User: How does a minibinder cover a site where greasy side chains lie among charged groups and exposed backbone? My target is the sulfurtransferase complex subunit TusB from Oceanospirillales.

Target sequence: MTTLHLINKTPSESTALGDSLATLSEGDALLLIENGVYAAMPAYAEHFTRLPRTIQCYLLNNDALARGLNDLNPDFAAIDYDGFVELSCRYSKVVSWF

Starting binder: MERLKEEFKELFEIWQGIRQYISDGDVELSEKVIKRIEKVIAEGDEDLVSNYLELLGFLLASYIERIASQ

Computed backbone of the complex, before any changes:
């Protein structure tokens, strides 16, 4: 069983990212949307250095562009709206963190 | 599947009530999710419907939170 974890807030806004990272299992994915895309900035890179290489990390590019972000953590694959919808097909469960 | 369809109806009614208060991008993304739910319901894949309902619920909760914080 593999889970897609959805995050829409930064660590400064809630504990959602930290909670999801503590829950990740091998083969899971993390998807950052809305304000969650700020977690891909270099200032937050240490949150992700301990993750197993099997964890797939994604961010919604539309939200990063809307916030003027560039030079984001290269371990995050940027996806568009169609990619967002298709990604949910790839995982056994989707879990939201608030 | 009937419980999942009822949940979808409830979320769709919420979406209809807030769509004029969210951005064109928000409408575009949420509409893509709604159309996928309709398709997957027709295909009968309950687990996939459940996953997309979670996704729609997450988006709607986020939109409502933003509207309320205006």

Model: It has to bury the nonpolar surface while giving partners to any polar groups it cuts off from water. The starting binder lays helix 2 against the target helix bearing Tyr81 and Phe84, while helix 3 also reaches neighbouring strands and loops. Every structure and binding effect here is computed, not measured. Each design modifies the template, meaning the best sequence so far.

User: What does E28R do?

Model: It is predicted to diminish binding sharply. Binder Glu28, in helix 2, rests against target Tyr81. The longer, oppositely charged arginine yields no reliable model of the complex, so the cause is unclear.

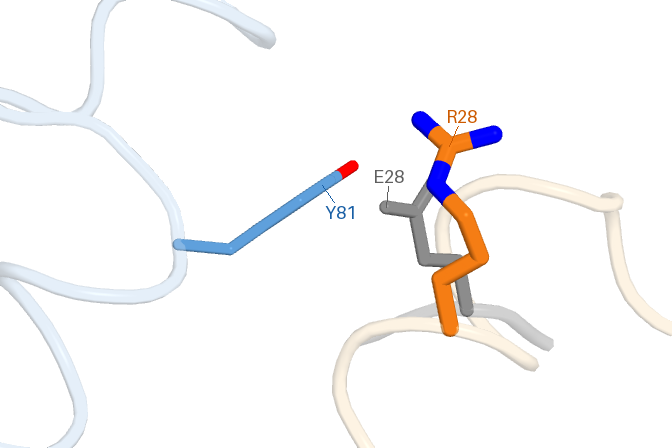
E28R beside target Tyr81, with the old side chain gray, the new one orange and target residues blue. In every panel, a dashed line is a polar contact in that particular model; the text follows the consensus of the predictions, so the two can differ.

User: And E28F with L55M?

Model: That design scores far below the template and cannot be placed with confidence. Besides replacing Glu28, it alters Leu55 in helix 3, which touches target Leu6 and Phe84. Either edit could be responsible.

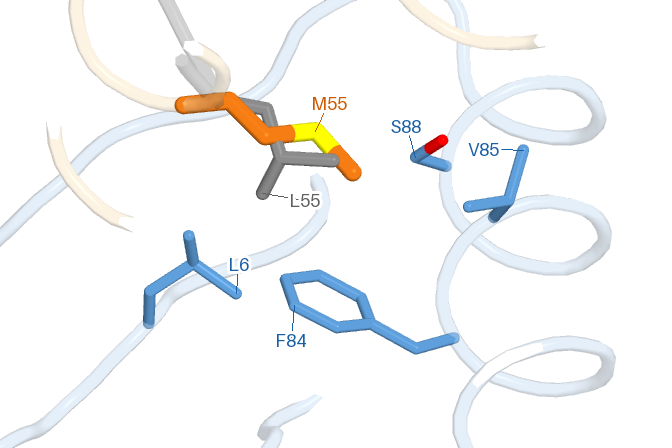
L55M with target Leu6, Phe84, Val85 and Ser88.

User: What about D47K and Y52L in helix 3?

Model: Predicted binding is improved, and both edits enter the template. Binder Asp47 has no stable partner, whereas lysine grazes target Ser92. Binder Tyr52 lies against target Val85, Ser88 and Cys89 and hydrogen-bonds to the Val85 backbone; leucine keeps only Cys89. Several contacts elsewhere also disappear, so the contacts do not readily explain the gain.

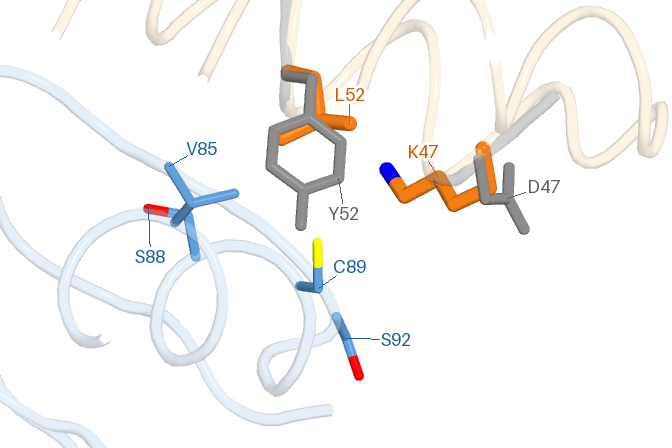
Y52L and D47K with target Val85, Ser88, Cys89 and Ser92.

User: How do L55F and F58A fare?

Model: Predicted binding is greatly reduced, and no dependable complex emerges. Binder Phe58, in helix 3, nestles among target Leu6, Asn8, Ile33, Ser96 and Phe98. Alanine probably leaves that space empty, and a ring at binder position 55 may not compensate, though the two effects are not separated.

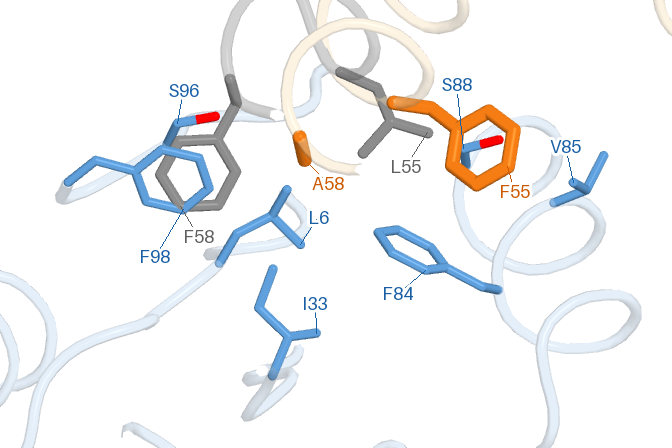
F58A and L55F with target Leu6, Ile33, Phe84 and Phe98.

User: What happens with L48S?

Model: It is predicted to boost binding and is carried forward. Serine touches target Cys89 just as leucine does. Nearby, binder Lys47 gains a hydrogen bond to the backbone of target Cys89, and binder Asn51 exchanges its backbone bond to target Ser92 for bonds to Ser88 and Val94. A smaller side chain may let helix 3 settle against the target's backbone.

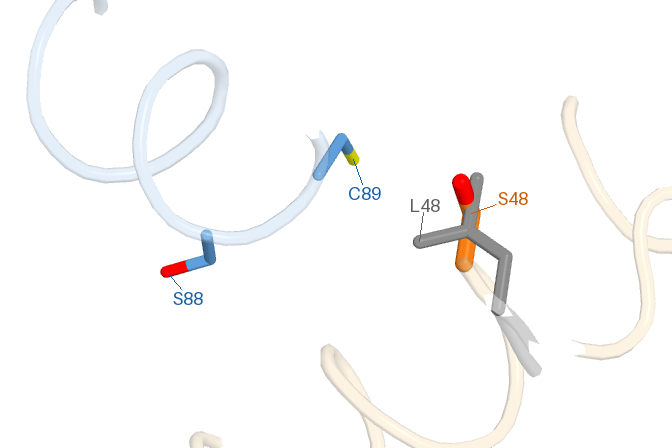
L48S with target Ser88 and Cys89.

User: And N51D with S62N?

Model: This design scores far below the template, with no trustworthy arrangement of the chains. Binder Asn51 hydrogen-bonds to the backbone of target Ser88, Tyr91 and Val94, and binder Ser62 to target Glu34. Aspartate cannot donate hydrogen bonds as an amide does, a plausible cause, although S62N may contribute.

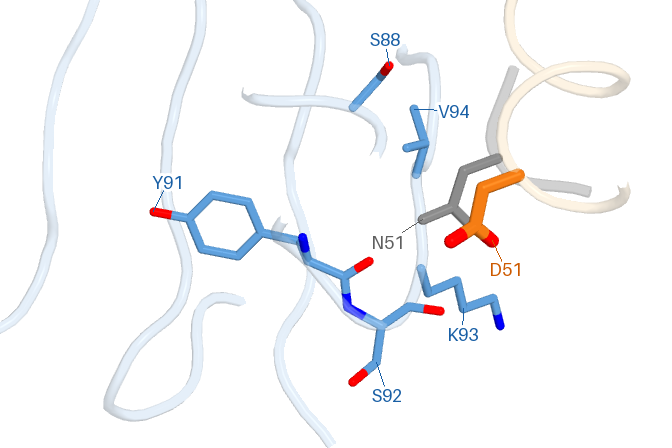
N51D with target Ser88, Tyr91 and Val94.

User: What about N51E alone?

Model: Predicted binding is greatly reduced, and the binder's placement is again uncertain. Here the loss belongs to position 51. Glutamate, like aspartate, offers backbone carbonyls a negative charge and no donor, which suggests that the neutral amide matters.

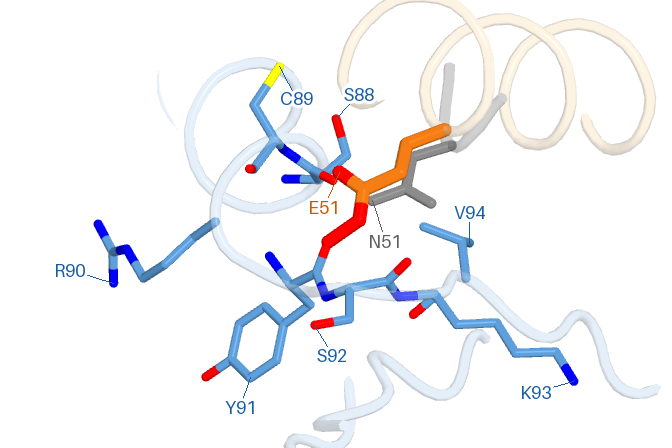
N51E with target Ser88 through Val94.

User: What do R36Y and S62Y do?

Model: They are predicted to diminish binding. In helix 2, Tyr36 keeps arginine's contact with target Val85 but loses its salt bridge to Glu86. Binder Tyr62 leans on target Asn8 and Glu34 and hydrogen-bonds to Arg67 instead of Glu34, while binder Arg66 loses its bridge to Glu34. The added packing apparently does not repay the lost charge pairs.

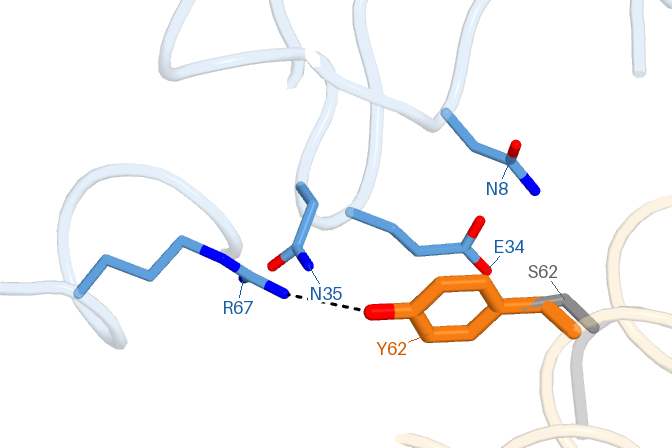
S62Y with target Asn8, Glu34, Asn35 and Arg67.

User: And R36K with E54D?

Model: Predicted binding is essentially unchanged, so the template stays. Binder Lys36 preserves the salt bridge to target Glu86. In helix 3, the shorter Asp54 still touches target Val94 but gives up glutamate's hydrogen bonds to Ser96, which seem dispensable in this pairing.

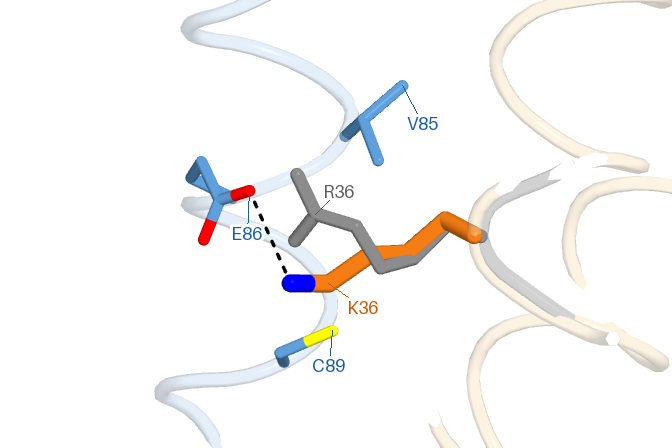
R36K with target Val85, Glu86 and Cys89.

User: How about L29W and L59V?

Model: The pair scores far below the template. Binder Trp29 meets target Tyr81 and Phe84 as leucine does, and binder position 59 only skims the target either way. However, binder Gly25, Glu28 and Lys32 all lose contacts with Tyr81, so the bulky indole may be displacing helix 2.

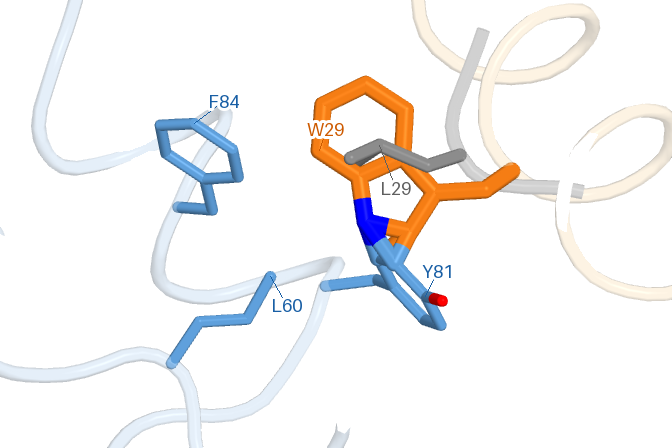
L29W with target Leu60, Tyr81 and Phe84.

User: What comes of K47M with F58Q?

Model: Predicted binding is sharply reduced. Binder Met47 loses the hydrogen bond to target Cys89. Binder Gln58 retains target Ser96 and Phe98 but leaves Leu6, Asn8 and Ile33, and hydrogen bonds to the target strand also vanish. A polar amide probably suits this largely greasy patch poorly, though both edits may count.

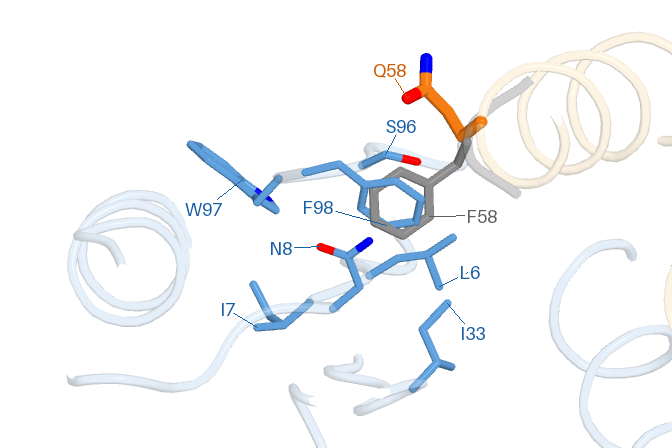
F58Q with target Leu6, Asn8, Ile33, Ser96 and Phe98.

User: And F58M by itself?

Model: It scores below the template. Methionine reaches the same target residues as phenylalanine, though binder Glu65 loses its salt bridge to target Lys9. A flexible chain may fill the space less snugly than a flat, rigid ring.

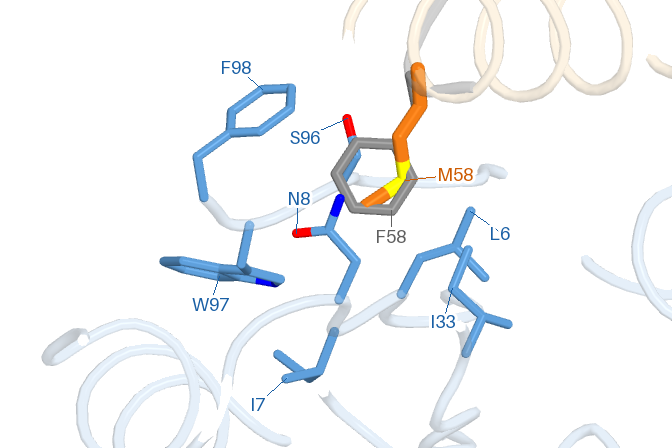
F58M with target Leu6, Asn8, Ile33, Ser96 and Phe98.

User: What about G25T and N51W?

Model: They are predicted to diminish binding severely, leaving no credible docked structure. The backbone of binder Gly25 hydrogen-bonds to target Tyr81, and threonine could crowd that approach. Tryptophan is unlikely to reproduce the compact bonding of binder Asn51. Either might suffice.

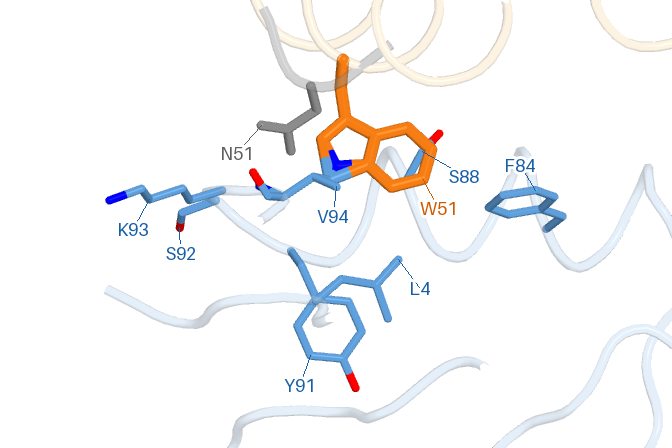
N51W with target Ser88, Tyr91, Lys93 and Val94.

User: How do K47H and E65D compare?

Model: Predicted binding is reduced. Binder His47 keeps the backbone bond to target Cys89 and adds one to Tyr91. Farther along helix 3, Asp65 loses the salt bridge to target Lys9, perhaps because it is too short, and that loss may outweigh the added bond.

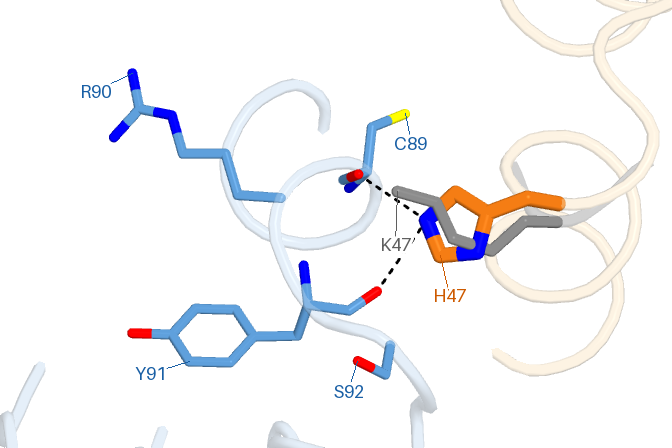
K47H with target Cys89, Arg90, Tyr91 and Ser92.

User: And E6K with E10R?

Model: The design scores about level with the template and is not kept. Both positions lie in binder helix 1 and make no lasting target contact before or after, which probably explains why reversing their charges matters little.

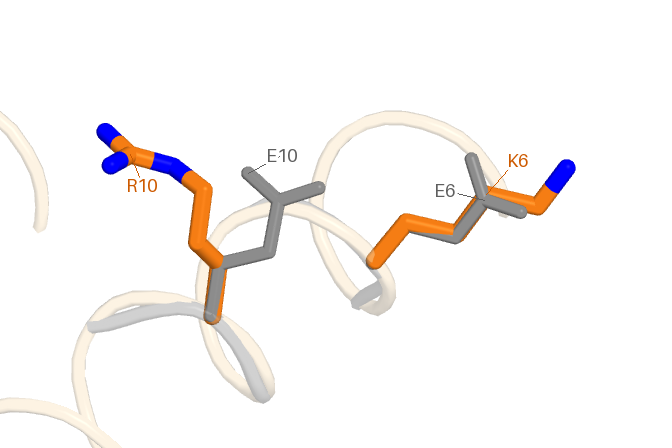
E6K and E10R, with no target residue near enough to draw.

User: What do E54K and R66M do?

Model: Predicted binding is greatly reduced. Binder Lys54 stays against target Val94 but loses the bonds to Ser96, and binder Met66 drops the salt bridge to target Glu34. Because the Asp54 design tolerates losing those Ser96 bonds, the charge reversal or the missing bridge is the likelier cause.

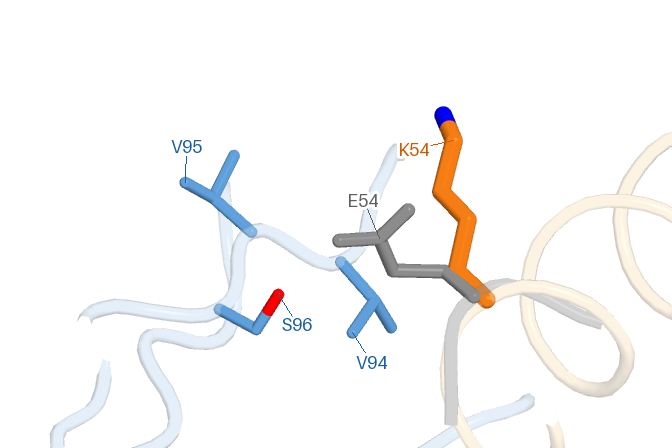
E54K with target Val94, Val95 and Ser96.

User: What about L55V with S69A?

Model: This design scores above the template and replaces it. Binder Val55 touches target Phe84 as leucine does, and binder position 69 has no persistent partner either way. Valine may fit more comfortably, or alanine may stabilize helix 3, but the contacts do not settle it.

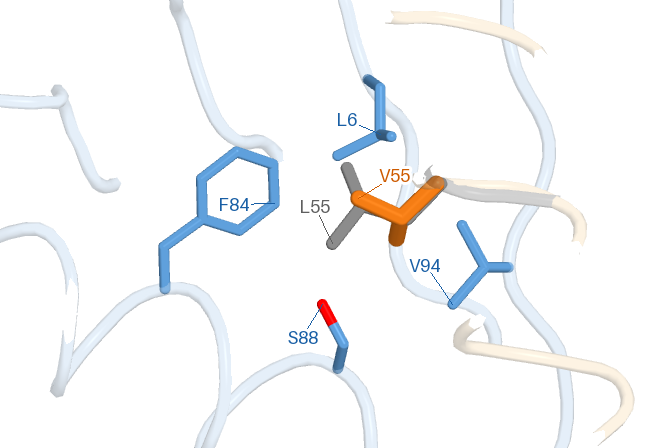
L55V with target Leu6, Phe84, Ser88 and Val94.

User: Which design is best overall?

Model: The one combining D47K, L48S, Y52L, L55V and S69A. It scores far above the start, and its interface is modelled with confidence.

Final binder: MERLKEEFKELFEIWQGIRQYISDGDVELSEKVIKRIEKVIAEGDEKSVSNLLEVLGFLLASYIERIAAQ

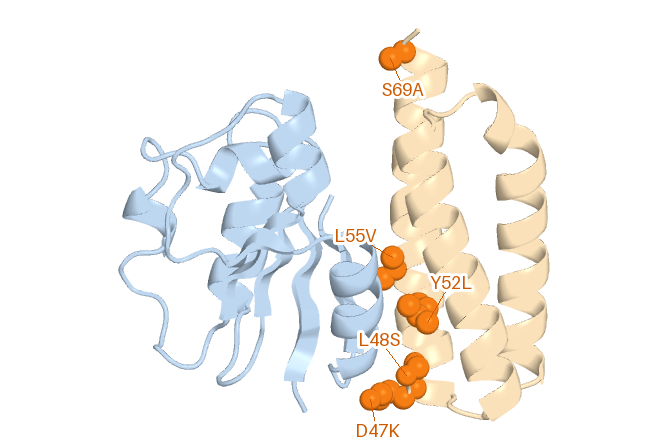
The final complex, with the target pale blue, the binder pale orange and side chains that differ from the start as orange spheres.

User: So what does this target want from a binder?

Model: The predictions favor an aromatic Phe58 against target Leu6, Ile33 and Phe98, a neutral Asn51 amide bonding to the target's backbone, and Glu28 beside target Tyr81. They also prefer small Ser48 to leucine. Single edits support each of these choices.

Paired edits suggest, less firmly, modest aliphatic side chains at binder positions 29, 52 and 55, glycine at 25, a hydrogen-bond donor at 47, an acid at 54 and serine at 62. Around the rim, the models favor complementary charges: positive at binder positions 36 and 66 for target Glu86 and Glu34, and glutamate at 65 for target Lys9. They argue against acids at binder position 51, removing the ring at 58, adding bulk near target Tyr81 and breaking the rim's salt bridges.